# A minibinder on the helices and strand edge of a NIPSNAP protein

The starting design was a 73-residue minibinder that laid a long helix against a helix of its target, paired a strand with the target's sheet, and ran a loop between the two sites. The target was a NIPSNAP domain-containing protein from Pseudomonadota, possibly just one domain of it. All structures and binding effects were predicted by computer, and none was measured.

Target sequence: MIVEQRTYTLHPGNIPSFMALYQNEGLPIQRQYLKRMLGYYMSEIGELNQLIHLWGYNSFEERLEVRQLMRDDPAFQVYWQKVQPLIQHQKTCILLPAPVFRQRLDTFVEVIDASQS

Starting binder: HRRLSYAEKKELARELDEFAREIERAYERVIEEDDPEGEANIPKLNLVSEGKPTFDDGWADDAEALERARAAN

Co-folded model of the target and the binder:
Amino acid sequence: MIVEQRTYTLHPGNIPSFMALYQNEGLPIQRQYLKRMLGYYMSEIGELNQLIHLWGYNSFEERLEVRQLMRDDPAFQVYWQKVQPLIQHQKTCILLPAPVFRQRLDTFVEVIDASQS
Amino acid sequence: HRRLSYAEKKELARELDEFAREIERAYERVIEEDDPEGEANIPKLNLVSEGKPTFDDGWADDAEALERARAAN
Repeated sequence: MIVEQRTYTLHPGNIPSFMALYQNEGLPIQRQYLKRMLGYYMSEIGELNQLIHLWGYNSFEERLEVRQLMRDDPAFQVYWQKVQPLIQHQKTCILLPAPVFRQRLDTFVEVIDASQS
Repeated sequence: HRRLSYAEKKELARELDEFAREIERAYERVIEEDDPEGEANIPKLNLVSEGKPTFDDGWADDAEALERARAAN
């Protein structure tokens, strides 16, 4: 399993607007394609105005396939146009699960997968 | 930066999947055998996309990422 970390630094004050658009529009679309949200965090007691979110994939090949389907969805394209002005900076990288956490991660993923029927 | 065709994106994904398996196996050996010097032999690839918000897929769309993945494998 690979884990994608996405960090959005928003313009100050934009977290509520971003989260409203995400909850009402982005998440319903994204949920059709990206099955494993491993975490989604706001950073306001450290780095300010950040959203940090983690996504699990079985492989880079799976990641390519499901993200391409999502990006080709016209509804997702419309959503992106609404949220892009709220974002000041975007960072993406890939994490590998540390061995000490692997079993806990696998258990969490089994729960996530079972909830998506 | 030159953008990848879909066939090239699939090749990048296969290279990175192989790379990830190699890293995982290497760390399992280093940790289980308590060999701290073995870390120097673990393959590493620095792929980070950052900057202004963009719709594209960052490093996953970038020909430079494919070249670096090929060189690392």

The binder's first helix covered target Phe60, Glu61 and Leu64, and its strand made backbone hydrogen bonds with target His89, Gln90 and Thr92. In the following loop, binder Asp57 formed salt bridges with target Arg63, Arg67 and Arg71. Each mutant was made from the best design so far, called the parent sequence.

## The first helix, the strand and the loop

K9F replaced a binder lysine that lay against target Leu64, near the like charge of Arg71. With this edit included, the binder was predicted to fall far below the parent sequence. Phe9 still touched Leu64 and the like-charge pairing was gone, so the contacts did not explain the loss.

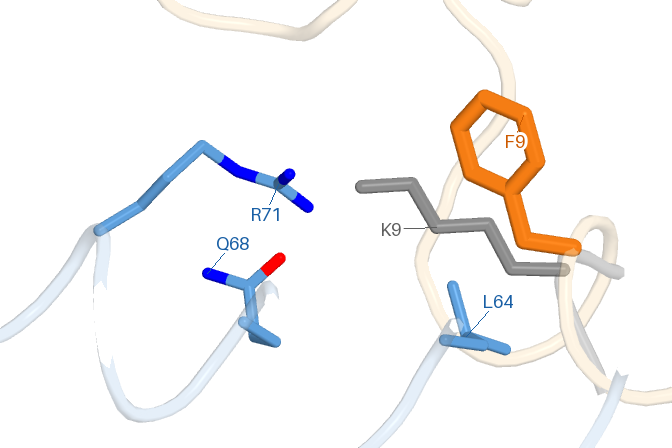
K9F beside target Leu64, Gln68 and Arg71, with the old side chain gray, the new one orange and target residues blue. Dashes in these pictures mark polar contacts in a single prediction; the text counts only contacts that most of the models share.

E50L and T54V came together. Binder Glu50 had hydrogen-bonded to target His89 and rested on Lys91, while Thr54 grazed Trp80 and Gln90. The mutant's modelled interaction lost strength against the parent sequence. Leu50 kept only Lys91, and Val54 brushed Gln90. The missing hydrogen bond was a plausible cause, though neither edit was tested alone.

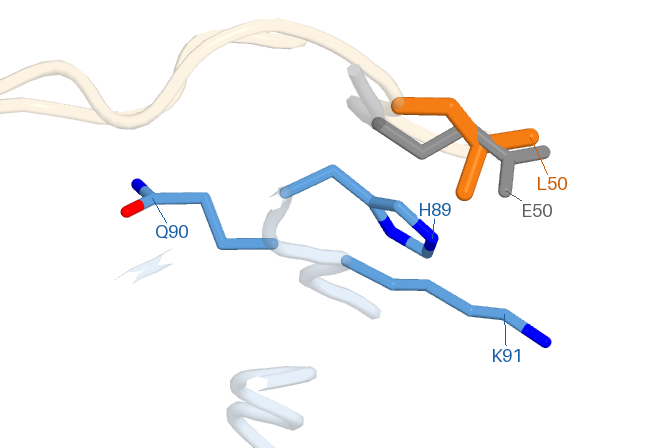
E50L with target His89, Gln90 and Lys91.

F55K removed a binder ring nestled among target Arg71, Phe76, Gln77 and Trp80. Predicted binding was weaker than that of the parent sequence. Lys55 retained only Trp80, probably because a charged chain suited this largely aromatic patch poorly.

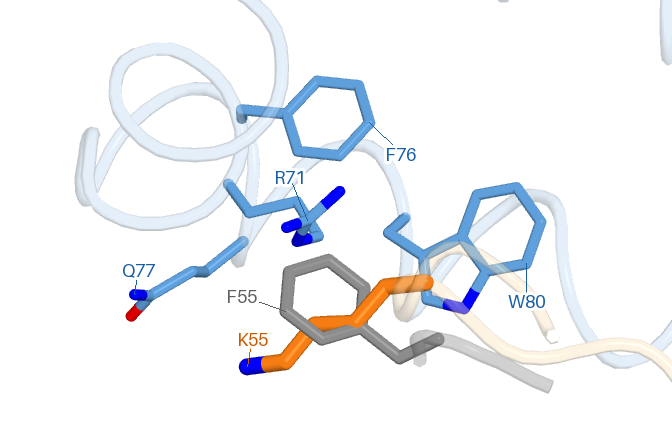
F55K with target Arg71, Phe76, Gln77 and Trp80.

P53L changed a binder proline that sat on target Gln84 and Ile87, its backbone hydrogen-bonded to Gln84. With leucine there, the binder was expected to underperform the parent sequence. Leu53 found no lasting contact, suggesting that the rigid proline ring had held the loop in place.

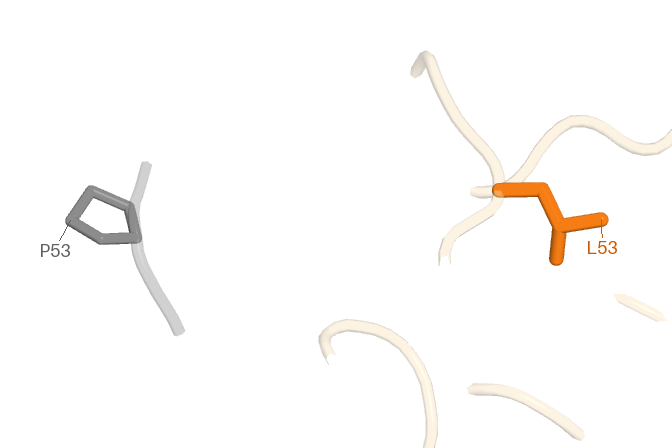
P53L, with the old binder laid onto the new pose and no target residue near enough to draw.

E24Q was paired with F55L. Binder Glu24 had skimmed target Met1, Leu96 and Pro97, and Phe55 occupied the patch around Trp80. The computed interaction gained strength over the parent sequence. Gln24 remained peripheral, while Leu55 kept target Arg71, Phe76 and Trp80. Binder Thr54 gained a backbone hydrogen bond to target Gln90, and binder Asp57 settled against target Arg71. A smaller hydrophobe may have seated the loop better, but the credit could not be divided. Both edits were carried forward in the new parent sequence.

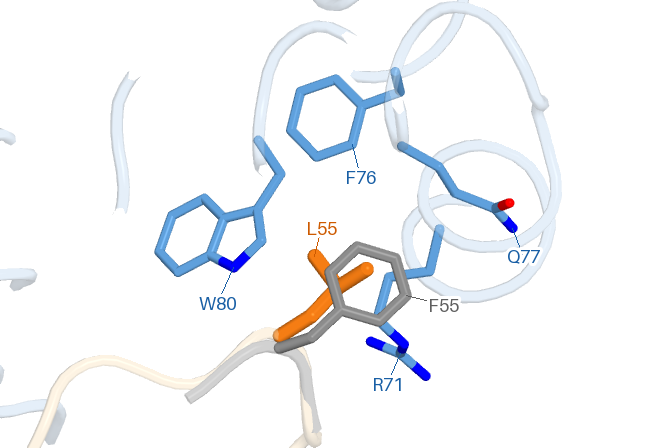
F55L with target Arg71, Phe76, Gln77 and Trp80.

## The helix cap and the sheet edge

D17K reversed the charge of a binder aspartate that touched target Ser59 and hydrogen-bonded to the backbone of Phe60 and Glu61. Against the parent sequence, predicted binding was far weaker, and the complex could not be modelled with confidence. Aspartate had probably capped the start of the target helix by accepting bonds from its free backbone amides. Lysine cannot do this, however attractive the nearby Glu61 might seem.

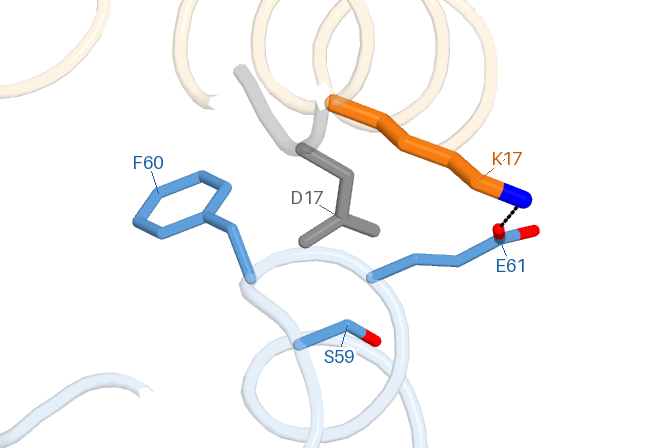
D17K with target Ser59, Phe60 and Glu61.

E50K altered the binder glutamate that bonded to target His89 and lay on Lys91. Carrying it, the binder was predicted to trail the parent sequence. Lys50 touched both residues but lost the hydrogen bond, as Leu50 had, which pointed to a preference for an acceptor here.

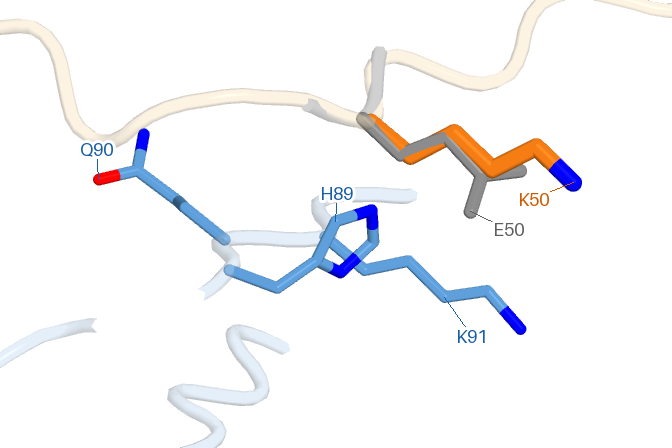
E50K with target His89, Gln90 and Lys91.

G51L added a side chain where the binder's backbone paired with target Gln90. The modelled interaction lost much strength against the parent sequence. Leu51 kept the pairing and leaned on Gln90, but binder Glu50 came away from target His89, and binder Pro53 from target Trp80. The added bulk seemed to disturb its neighbors.

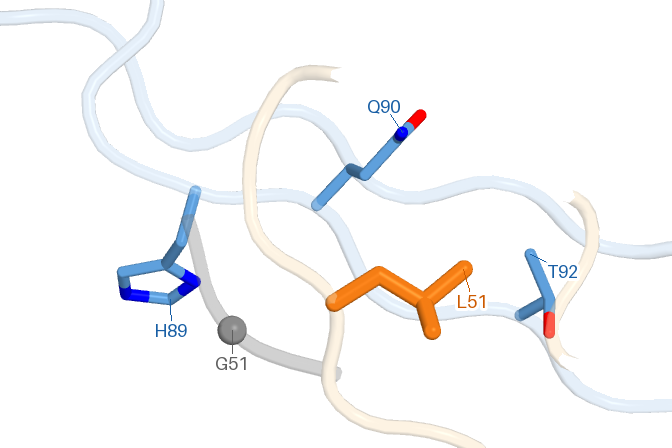
G51L with target His89, Gln90 and Thr92.

Y6F removed the hydroxyl from a binder tyrosine resting on target Leu64 and Gln68. Compared with the parent sequence, computed binding was weaker. Phe6 kept both contacts, leaving the reason unclear.

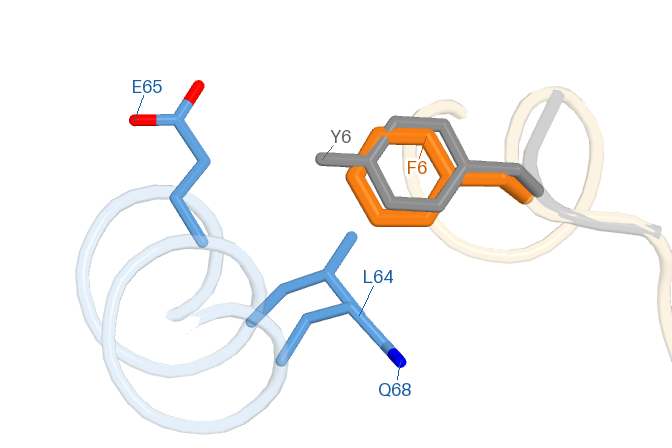
Y6F with target Leu64, Glu65 and Gln68.

G51S and A60D changed the binder glycine paired with target Gln90 and an alanine that grazed target Arg63. With both included, the binder was expected to underperform the parent sequence. Ser51 preserved the pairing and Asp60 formed a salt bridge with Arg63, while binder Asp57 no longer rested on target Arg71. Even a small side chain at 51 may have been costly, though either edit could have been responsible.

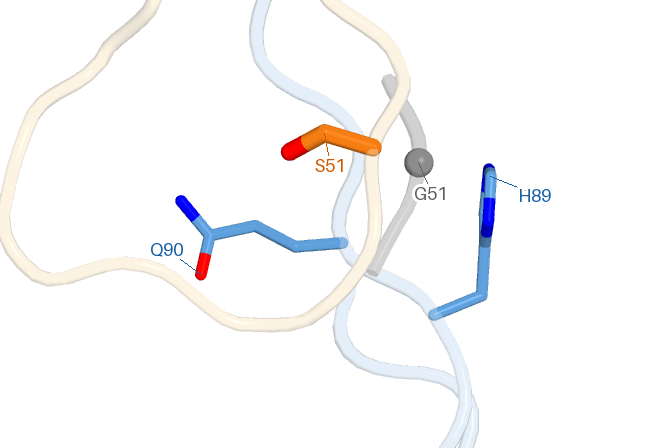
G51S with target His89 and Gln90.

## The loop and the surface around target Phe60

T54D and L55S replaced the binder threonine whose backbone bonded to target Gln90 and the leucine on target Arg71, Phe76 and Trp80. The predicted interaction lost strength against the parent sequence. Asp54 only brushed target Gln84, and Ser55 had no stable partner. Binder Leu47 gained contacts with target Phe60 and Ile94, which apparently did not make up for the detached loop.

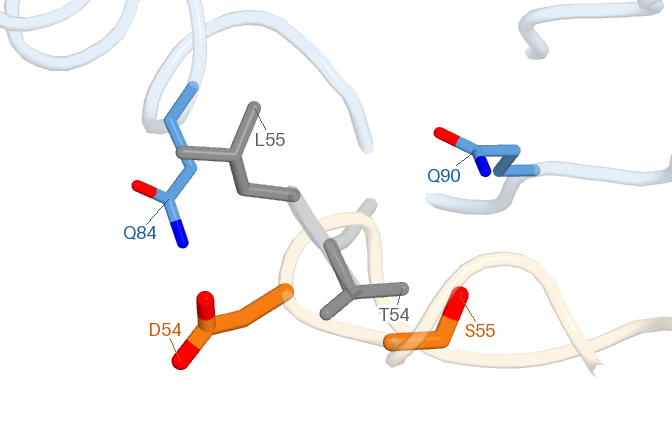
L55S and T54D with target Gln84 and Gln90, the old binder laid onto the new pose.

L16I swapped the binder leucine on target Phe60 for its isomer. Modelled binding was far weaker than for the parent sequence. Ile16 still met Phe60, but binder Asp57 lost its salt bridges to target Arg67 and Arg71. Branching next to the backbone may have disturbed the helix's packing and shifted the loop.

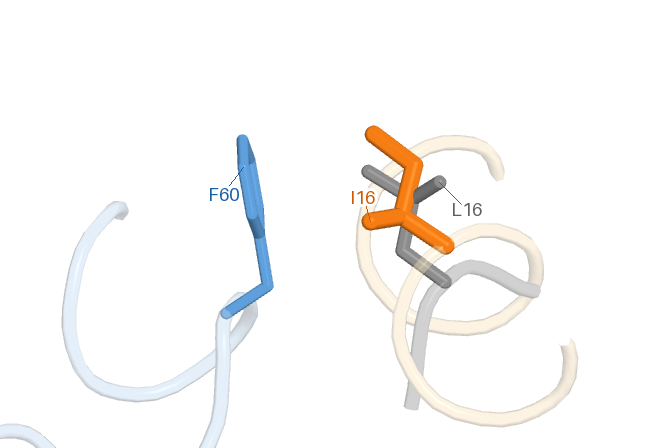
L16I with target Phe60.

Q24I and G51N changed a binder glutamine at the rim, near target Leu96 and Arg102, and the glycine paired with target Gln90. With these edits, the binder was predicted to lag far behind the parent sequence. Ile24 stayed marginal and Asn51 kept the pairing, but binder Glu50 lost its bond to target His89. This echoed G51L, although the two edits were not separated.

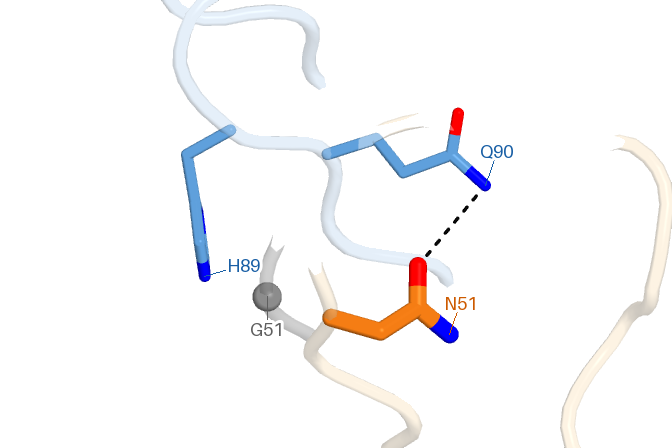
G51N with target His89 and Gln90.

P53S replaced the binder proline lying on target Trp80, Gln84 and Ile87. The computed interaction weakened relative to the parent sequence. Ser53 merely grazed target Gln90, and binder Thr54 lost its bond there, although binder Leu47 again reached target Phe60 and Ile94. Since both a hydrophobic and a polar replacement had let go, proline's shape was probably what mattered.

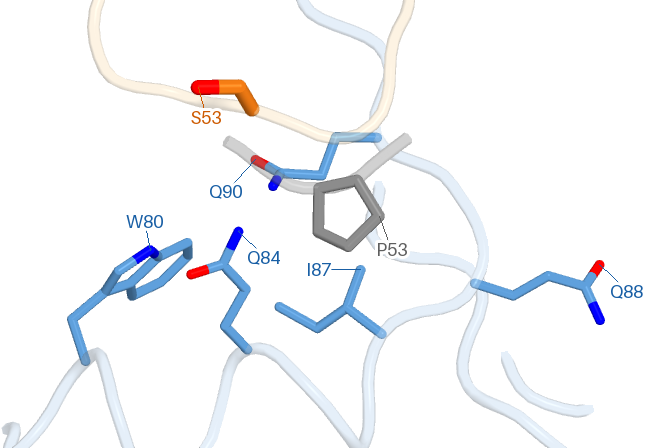
P53S with target Trp80, Gln84, Ile87, Gln88 and Gln90.

L55E put an acid in place of the binder leucine on target Arg71, Phe76 and Trp80. Against the parent sequence, predicted binding was weaker. Glu55 hardly reached Arg71 and left the aromatic rings. With both charges disfavored, the patch appeared to need a nonpolar partner.

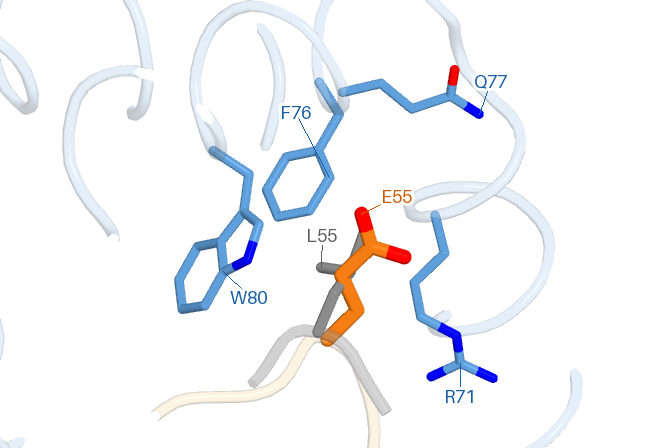
L55E with target Arg71, Phe76, Gln77 and Trp80.

L16I and L55Y changed the binder leucines on target Phe60 and on the Trp80 patch. With both present, the binder was expected to fall far short of the parent sequence. Ile16 stayed on Phe60, while Tyr55 covered the patch and hydrogen-bonded to the backbone of target Arg71. L16I alone had already caused a large predicted loss, so tyrosine could not be judged.

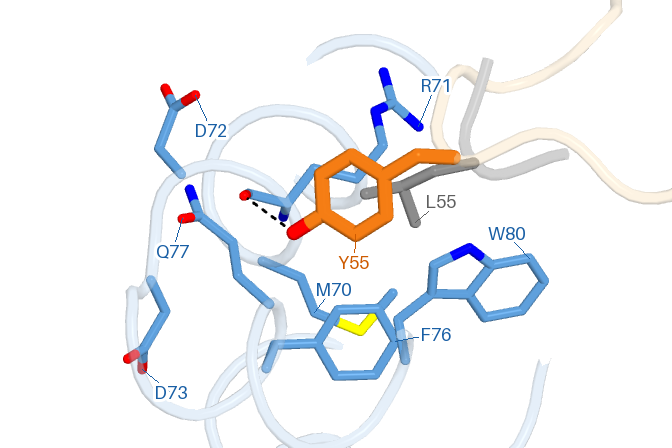
L55Y with target Arg71, Phe76, Gln77 and Trp80 among its neighbors.

## The binder's first and third helices

Y6E and L47V replaced the binder tyrosine on target Leu64 and Gln68 and a leucine that skimmed target Thr92 and Cys93. The modelled interaction lost strength against the parent sequence. Glu6 only brushed Gln68, and Val47 remained loosely engaged. Losing the ring's cover over Leu64 was a possible cause, but was not isolated.

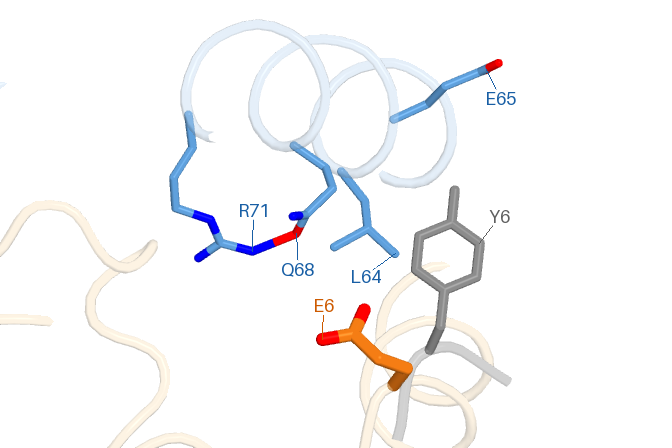
Y6E with target Leu64, Glu65, Gln68 and Arg71.

A13H enlarged a binder alanine set against target Phe60 and Glu61. Computed binding was far weaker than for the parent sequence. His13 added contact with target Leu64 and a hydrogen bond to Arg63, yet its ring probably crowded a spot where the helices approached closely.

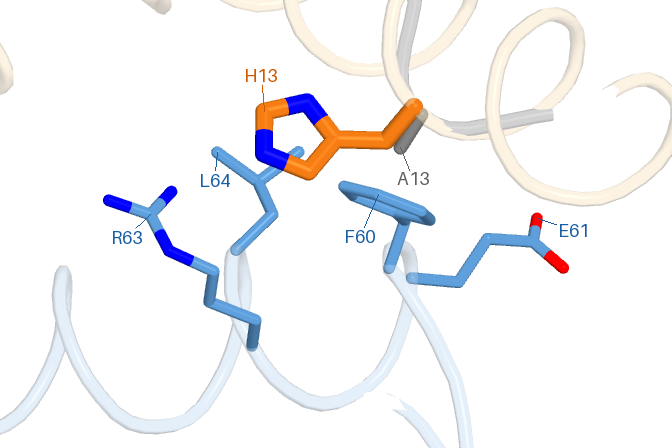
A13H with target Phe60, Glu61, Arg63 and Leu64.

D62F replaced an aspartate in the binder's third helix that had no lasting contact with the target. With this edit included, the binder was predicted to outbind the parent sequence. Phe62 lay on target Ile94, and binder Leu47 met target Phe60 and Ile94, pairing with the latter's backbone. Binder Leu55 lost target Phe76, and binder Asp57 lost its salt bridge to target Arg63. The Leu47 contacts had also appeared in two weaker mutants, so the gain likely came from covering Ile94 while the loop stayed attached. The edit was kept.

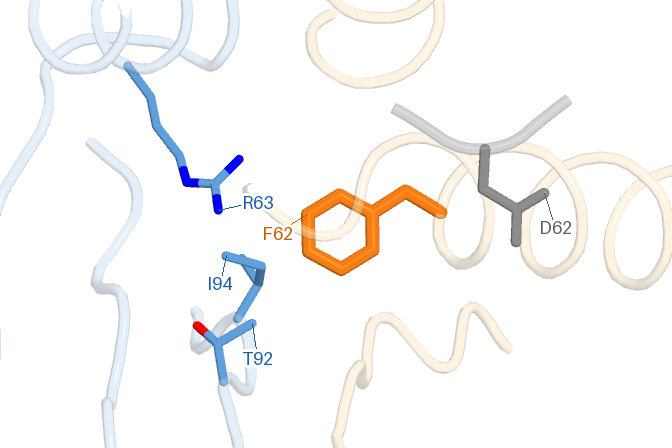
D62F with target Arg63, Thr92 and Ile94, the old binder laid onto the new pose.

## The whole interface

The best design carried E24Q, F55L and D62F. Its interface was modelled with confidence, and its predicted binding was far better than that of the start.

Final binder: HRRLSYAEKKELARELDEFAREIQRAYERVIEEDDPEGEANIPKLNLVSEGKPTLDDGWADFAEALERARAAN

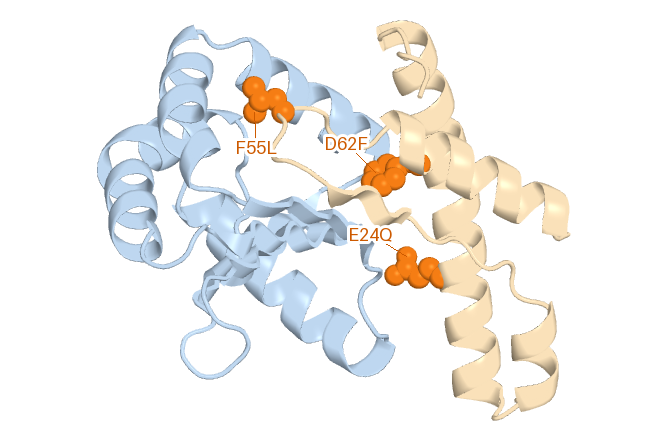
The final complex, with the target pale blue, the binder pale orange and side chains that differ from the start as orange spheres.

Along the binder's first helix, the predictions favored Asp17 capping the target helix, a small Ala13 and Leu16 against target Phe60, and Tyr6 and Lys9 over target Leu64. On the strand, they favored an acceptor at binder position 50 for target His89 and glycine at 51. In the loop, they favored a rigid Pro53 and a nonpolar residue at 55 against target Trp80, with binder Asp57 remaining by target Arg67. Target Ile94 was best covered by hydrophobic side chains, here binder Phe62 and Leu47.

They disfavored bulk at binder positions 13 and 51, isoleucine at 16, lysine at 17 or 50, and either charge at 55. Extra contacts at these sites did not by themselves improve predicted binding, and seemed to help only when the helix, strand and loop all stayed seated.